# Nanobody substitutions against an aldehyde dehydrogenase domain-containing protein

The target is a bacterial aldehyde dehydrogenase domain-containing protein, possibly just one domain of it. Its site combines a helical surface, neighbouring strand residues and loops, including the C-terminal tail.

Target sequence: MKYIFNPMTESITVDIDKLGDNPQQFTLEAGAIEEFKDGIADIIRDAIADKMLWANYPSDKNRDKRMKELHKLIEVTPDES

Starting nanobody: EVQLVESGGGLVQAGGSLRLSCAASGSTFSSLLRRWYRQAPGKQRELVASIMVVMPPVYVDSVKGRFTISRDNAENTLYLQMNSLKPEDTAVYYCWDFDSESRRLEYWGQGTQVTVSS

This is the structural model for those sequences.
């Protein structure tokens, strides 16, 4: 389980067709933090970062580096005791 | 724990300029997202400007071209340069910080009053 933060000012909806019997759609509202299973969390995290990068840097030669920095913001790991 | 202290507010005539500062203290952290909000009398708090890692700044339409959000890399300080001020910019301005590694996640300053007279 991972926590995913949507730092955008708009919601994102992710369609996950590869879940076998039941294709699933996930929506994460603007500014929301929600918990997802690791595989789903990784897909949503990447979808958020990809949308942000394409909107601002469509021909980005430093994409992998920017993705890593965005993942630090989007994948939330609260200090937990 | 992070503490945020705003300064630089005051009374200014329309067309004037102010520079707000927000000093963060109390911890070392990788702050990836910082914002300015404002709340006018009788209105809800609204986003003014946002600055985040690897992305260009975002502004509410009413301040685009007049306000500039920035940060000092060494001082952990957030700025809002406000030019061509209008009476409708009158509000309490709040600094906001997101710390993805803290239990609270978000931190607010106490606010600084900006008053623009006609």
């Amino acid at each position: 389980m991972k926590y995913i933060f949507n730092p955008m000012t708009e919601s994102i909806t992710v369609d996950i067709d590869k879940l076998g019997d039941n294709p699933q759609q996930f929506t994460l509202e603007a500014g929301a933090i929600e918990e997802f299973k690791d595989g789903i969390a990784d897909i949503i995290r990447d979808a958020i970062a990809d949308k942000m990068l394409w909107a601002n840097y469509p021909s980005d030669k430093n994409r992998d580096k920017r993705m890593k920095e965005l993942h630090k913001l989007i994948e939330v790991t609260p200090d937990e005791s | 724990e992070v503490q945020l202290v705003e300064s630089g507010g005051g009374l200014v005539q329309a067309g004037g300029s102010l520079r707000l500062s927000c000093a963060a203290s109390g911890s070392t952290f990788s702050s990836l997202l910082r914002r300015w909000y404002r709340q006018a009398p009788g209105k809800q708090r609204e986003l003014v400007a946002s600055i985040m890692v690897v992305m260009p700044p975002v502004y509410v339409d009413s301040v685009k071209g007049r306000f500039t959000i920035s940060r000092d890399n060494a001082e952990n300080t957030l700025y809002l340069q406000m030019n061509s001020l209008k009476p409708e910019d009158t509000a309490v301005y709040y600094c906001w910080d997101f710390d993805s590694e803290s239990r609270r996640l978000e931190y607010w300053g106490q606010g600084t009053q900006v008053t623009v007279s006609s």

Numbering runs sequentially along each chain, without an antibody scheme. Every structure and outcome here comes from prediction rather than measurement.

Initially, the binder's CDR1 lies against target Phe5, Pro7, Lys72 and Leu73. CDR2 covers target Met52, Asn56, Tyr57, Arg66, Glu69 and Leu70, while CDR3 meets a hydrophobic patch of Phe5, Ile33, Leu73 and Val76. All substitutions are in the binder, and each variant is built on the best design so far, called the template.

## p.Val54Phe + p.Met55Phe + p.Phe98Tyr

This variant scores below the starting design. In the template, binder Val54 and Met55 share target Leu70, and binder Phe98 occupies the hydrophobic patch. The new rings may crowd the helices, or the hydroxyl may resist burial, but no reliable pose emerges to distinguish these possibilities.

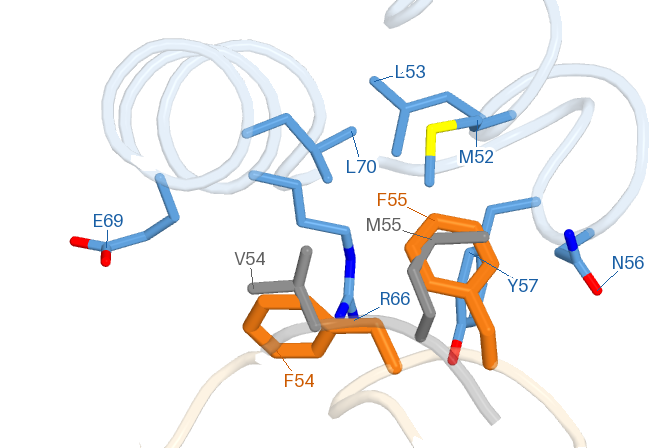
Substitutions p.Val54Phe + p.Met55Phe, with old side chains gray, new ones orange, and target residues including Met52, Arg66 and Leu70 blue. Dashes in these pictures mark polar contacts in a single prediction; the description keeps to bonds found in a majority of the models.

## p.Val53Leu + p.Leu105Thr

Predicted binding is weaker. Binder Val53 originally rests against target Glu69, and binder Leu105 against target Val76. The new contacts are uncertain, though the shorter, more polar threonine plausibly covers that valine less well.

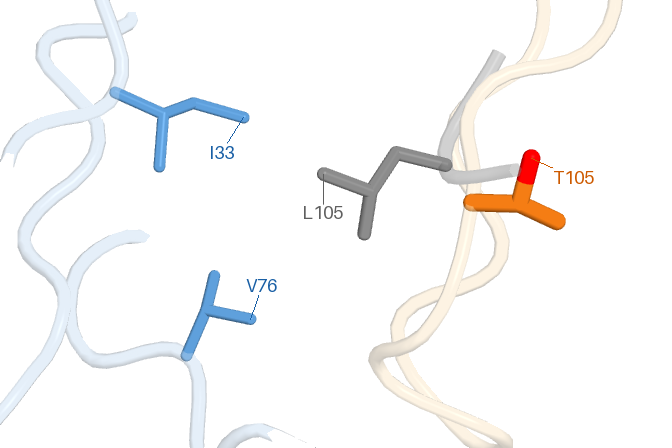
Substitution p.Leu105Thr with target Ile33 and Val76.

## p.Val53Arg + p.Glu101Thr

The pair is predicted to be deleterious. Arginine could in principle pair with target Glu69, which the original valine touches, but the model finds no convincing arrangement. Binder Glu101 has no consistent contact to lose.

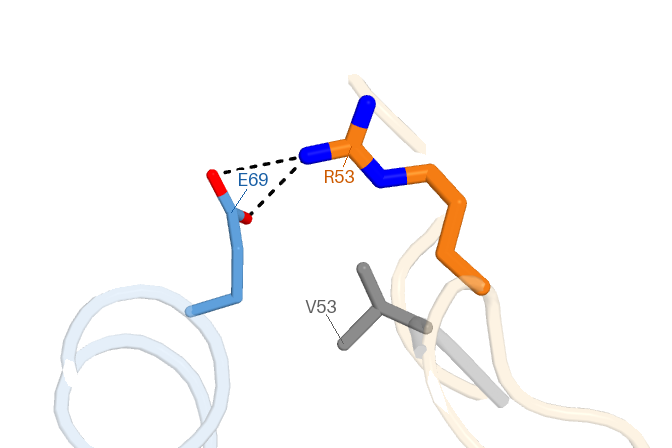
Substitution p.Val53Arg beside target Glu69.

## p.Leu32Trp + p.Phe98Leu

By the model, this variant is less likely to bind. Tryptophan may be too bulky where binder Leu32 meets target Lys72 and Leu73, while leucine at 98 offers the hydrophobic patch less surface. Without a dependable pose, both remain guesses.

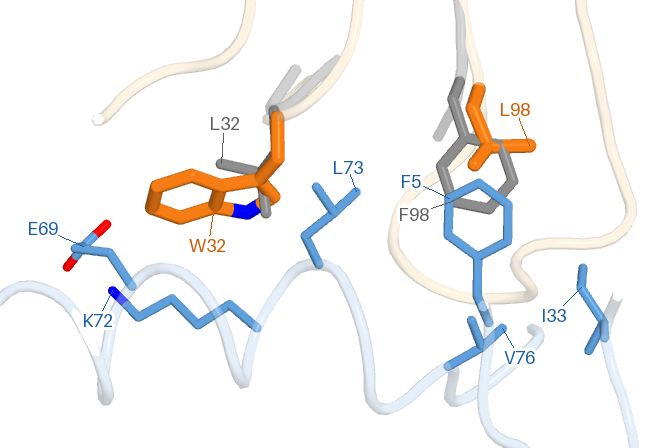
Substitutions p.Leu32Trp + p.Phe98Leu overlaid on the template's pose, with target Phe5, Ile33, Lys72 and Leu73.

## p.Leu33Phe + p.Met52Ile + p.Pro56Val

The modelled interface deteriorates, leaving the binder's placement unclear. In the template, binder Leu33 contacts target Phe5 and Leu73, binder Met52 only grazes the surface, and binder Pro56 lies against target Asn56 and Tyr57. Crowding at 33 or a loop loosened by losing proline could be responsible.

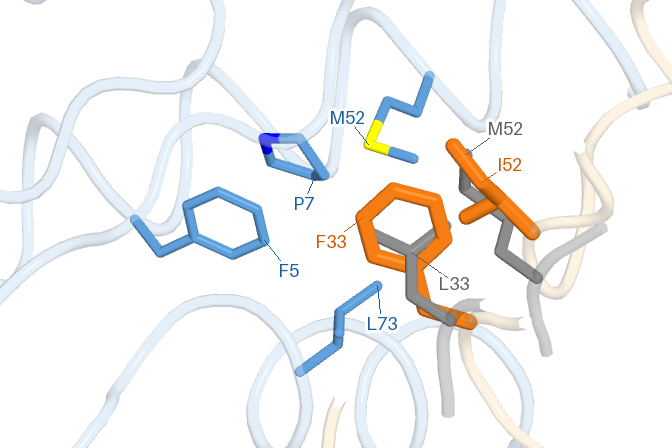
Substitutions p.Leu33Phe + p.Met52Ile with target Phe5, Pro7, Met52 and Leu73.

## p.Met55Val + p.Phe98His

This combination scores below the template and yields no trustworthy pose. Valine probably lacks methionine's reach toward target Met52, Asn56 and Leu70. Histidine keeps a ring at 98 but would bring polar nitrogens to a greasy surface.

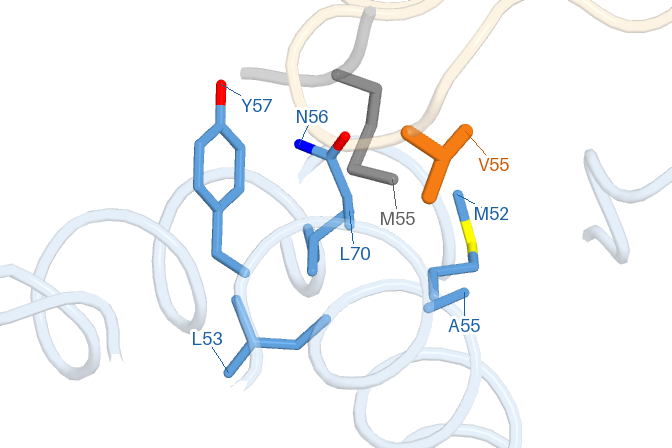
Substitution p.Met55Val with target Met52, Asn56 and Leu70.

## p.Pro56His + p.Ser100Leu

The variant is predicted to bind more weakly, and its geometry is unresolved. Binder Ser100 only brushes target Lys72, Leu73, Val76 and Thr77, so leucine might add packing there. Any such gain may be outweighed by crowding, or by removing the proline beside target Tyr57.

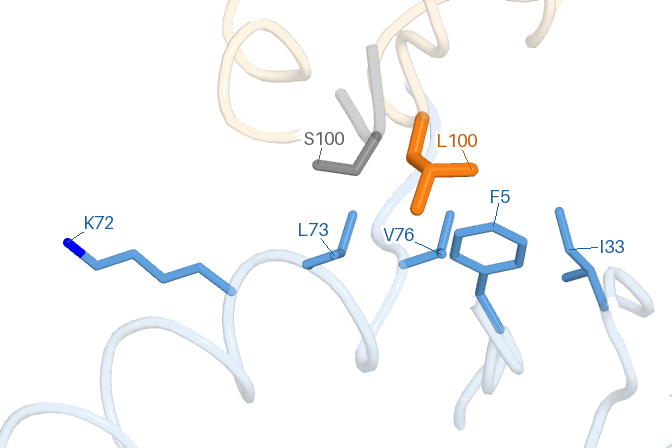
Substitution p.Ser100Leu overlaid on the template's pose, near target Lys72, Leu73 and Val76.

## p.Val53His + p.Ser100Glu

These substitutions are predicted to be deleterious together. Histidine near target Glu69 and glutamate near target Lys72 look complementary on paper, but no settled pose supports either pairing. Stripping water from these groups may cost more than it returns.

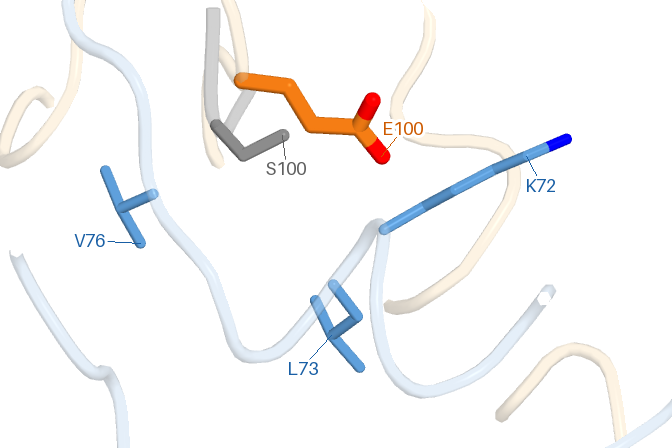
Substitution p.Ser100Glu overlaid on the template's pose, with target Lys72, Leu73 and Val76.

## p.Ser100Pro + p.Glu101Gln + p.Glu106Gln

The modelled interface improves, and this variant becomes the template. Where serine made only glancing contact, binder Pro100 sits against target Val76 and forms a main-chain hydrogen bond with the backbone of target Thr77. Binder Gln101 now skims target Thr77 and Asp79, while position 106 remains unengaged.

Proline restricts backbone motion and may hold CDR3 in a shape that pairs with the tail. Removing negative charge could also ease the approach to this acidic segment. The three contributions cannot be separated.

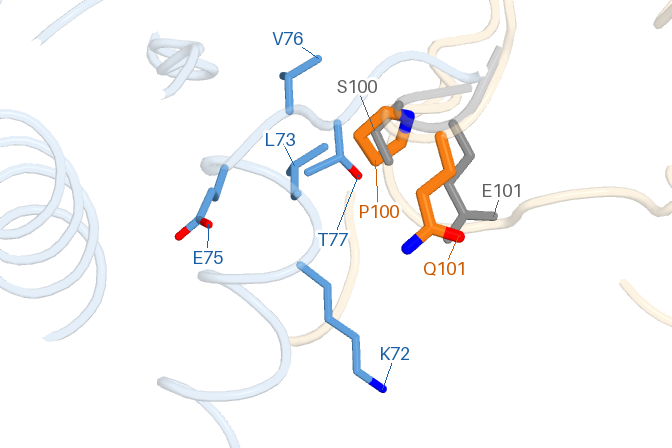
Substitutions p.Ser100Pro + p.Glu101Gln with target Glu75, Val76 and Thr77.

## p.Val54Asp + p.Pro56Asn + p.Ser102Lys

The model makes this variant less likely to bind and cannot place it reliably. In the template, binder Val54 hydrogen-bonds through its backbone to target Tyr57 and Arg66 and nestles against Arg66, Glu69 and Leu70. Aspartate would put a charge beside that glutamate and leucine. The other changes may loosen CDR2 or disturb the backbone pairing between binder Ser102 and target Asp79.

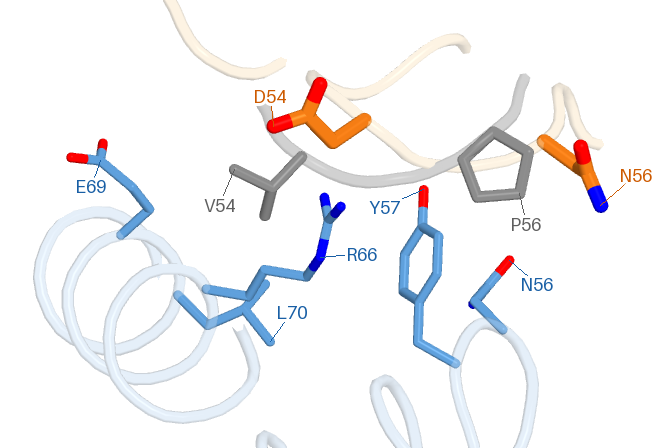
Substitutions p.Val54Asp + p.Pro56Asn with target Asn56, Tyr57, Arg66, Glu69 and Leu70.

## p.Ser31Phe + p.Pro57Ile

Predicted binding is stronger, so both substitutions carry forward. Neither position touches the target consistently before or after, so contacts do not explain the gain. An indirect effect on loop shape is possible.

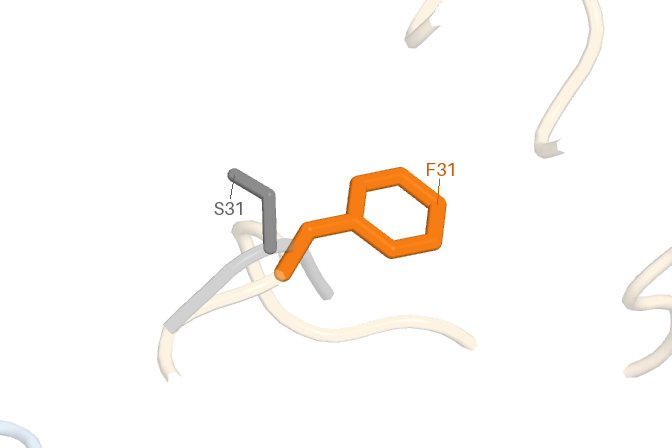
Substitution p.Ser31Phe, with no target residue near enough to draw.

## p.Phe29Ser + p.Ser30Asp + p.Phe98Met

This variant scores far below the template. Binder Met98 retains contact with target Phe5 and Val76 but loses Ile33 and Leu73, and the backbone bond from binder Ser102 to target Asp79 disappears. A flexible chain may fill the patch less well than a ring. Binder positions 29 and 30 make no lasting target contact, though they could influence CDR1 folding.

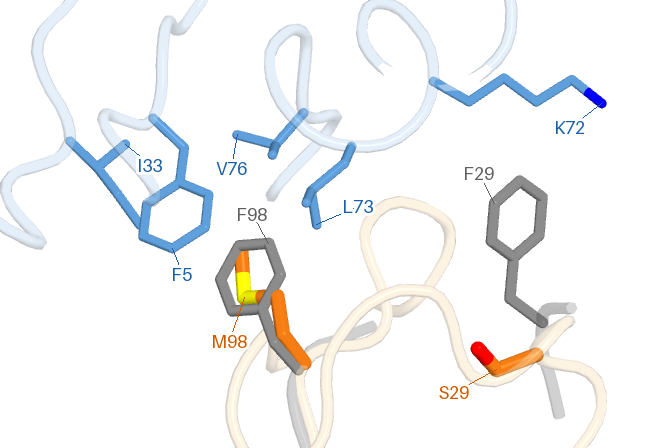
Substitutions p.Phe29Ser + p.Phe98Met with target Phe5, Ile33, Leu73 and Val76.

## p.Phe29Ser + p.Phe98Met

Predicted binding is again far weaker than the template's, this time without a credible pose. The large loss therefore does not require p.Ser30Asp. It could reflect removing the ring on the hydrophobic patch, a structural role for binder Phe29, or both.

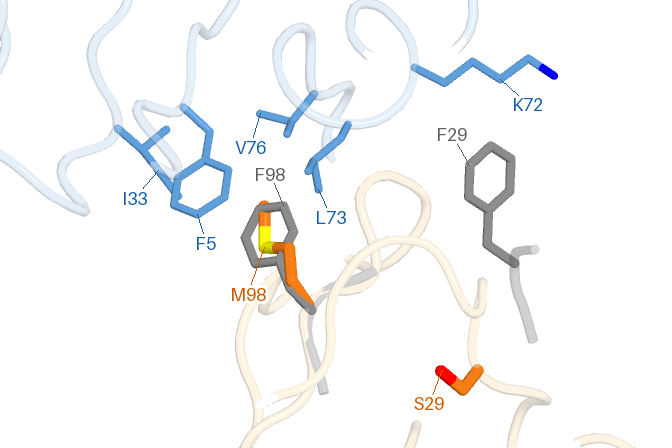
Substitutions p.Phe29Ser + p.Phe98Met, shown with target Phe5, Ile33, Lys72, Leu73 and Val76.

## p.Met52Ile + p.Val58Thr

The pair is predicted to be beneficial and joins the template. Binder Met52, which by now rests against target Met52 and Leu73, gives way to an isoleucine that keeps only the methionine contact. Position 58 has no stable target partner either way, so contacts leave the gain unexplained. The same p.Met52Ile appeared in an earlier losing variant, suggesting that its companions or background mattered there.

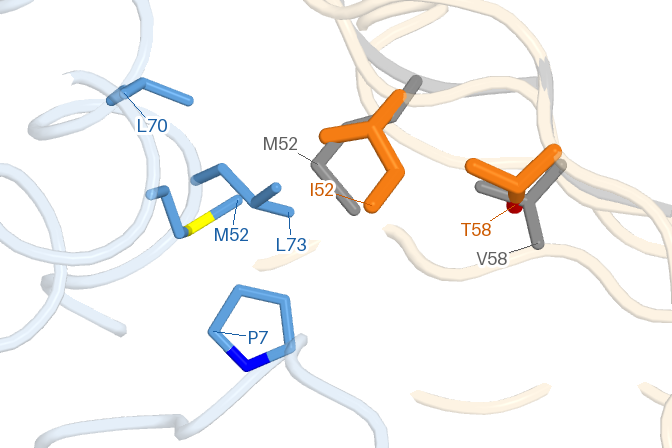
Substitutions p.Met52Ile + p.Val58Thr with target Pro7, Met52, Leu70 and Leu73.

## p.Leu33Ile + p.Pro100Glu

The modelled interface deteriorates sharply. Binder Ile33 preserves leucine's contacts with target Phe5 and Leu73, but binder Glu100 scarcely reaches target Val76 and Thr77, and the backbone bonds to target Thr77 and Asp79 both vanish. New packing of binder Trp96 against target Phe5, and binder Leu105 against target Ile33, does not compensate. Lost pairing with the tail is the likeliest explanation.

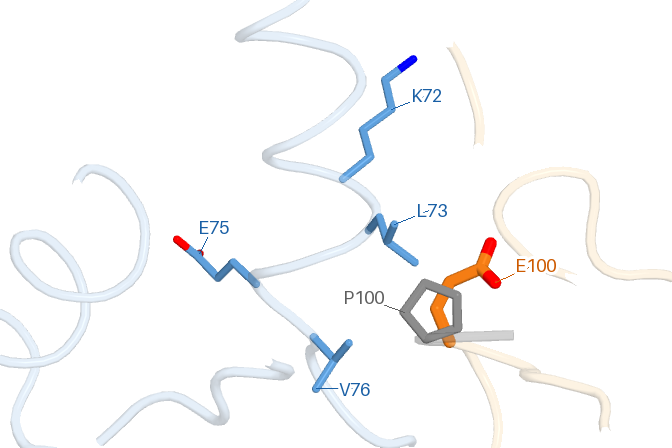
Substitution p.Pro100Glu with target Lys72, Leu73, Glu75 and Val76.

## p.Ile52Phe + p.Phe98Met

By the model, this variant is far less likely to bind, and its placement is indeterminate. Phenylalanine at 52 may crowd target Met52, while the hydrophobic patch again loses its aromatic partner. Every variant containing p.Phe98Met falls steeply, although none tests it alone.

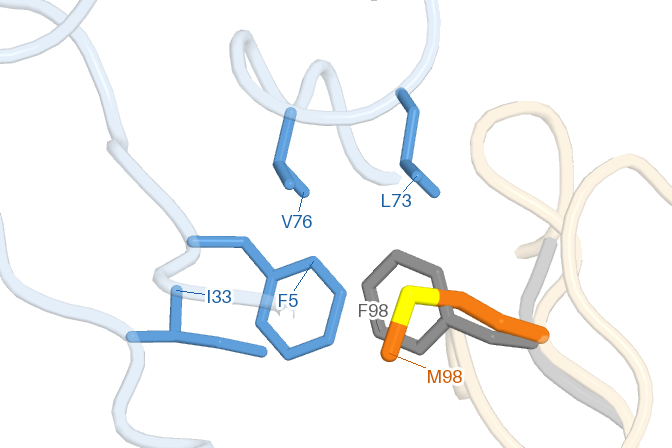
Substitution p.Phe98Met overlaid on the template's pose, with target Phe5, Ile33, Leu73 and Val76.

## The resulting design and what the predictions favor

The best design carries p.Ser31Phe + p.Met52Ile + p.Pro57Ile + p.Val58Thr + p.Ser100Pro + p.Glu101Gln + p.Glu106Gln. It scores far above the start, with moderate confidence in its predicted interface.

Final sequence: EVQLVESGGGLVQAGGSLRLSCAASGSTFSFLLRRWYRQAPGKQRELVASIIVVMPITYVDSVKGRFTISRDNAENTLYLQMNSLKPEDTAVYYCWDFDPQSRRLQYWGQGTQVTVSS

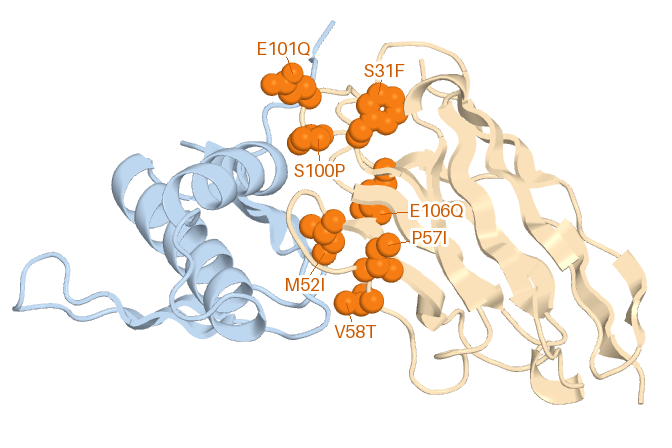
The final complex, with the target pale blue, the binder pale orange and substituted side chains as orange spheres.

The predictions favor hydrophobic coverage around target Phe5, Leu73 and Val76, supplied by the binder's aromatic Phe98 and aliphatic Leu32, Leu33 and Leu105. Against the helical surface, they favor modest nonpolar side chains: binder Ile52, Val53, Val54, Met55 and Pro56. Polar recognition relies on backbone atoms, with binder Arg35 bonding to the main chain of target Pro7, the backbone of binder Val54 to target Tyr57 and Arg66, and binder Pro100 and Ser102 pairing with target Thr77 and Asp79.

The predictions argue against replacing binder Phe98, adding bulk or charge at binder positions 53 to 56, and putting glutamate at 100. Because every variant combines substitutions, these are patterns across designs rather than isolated effects of single residues.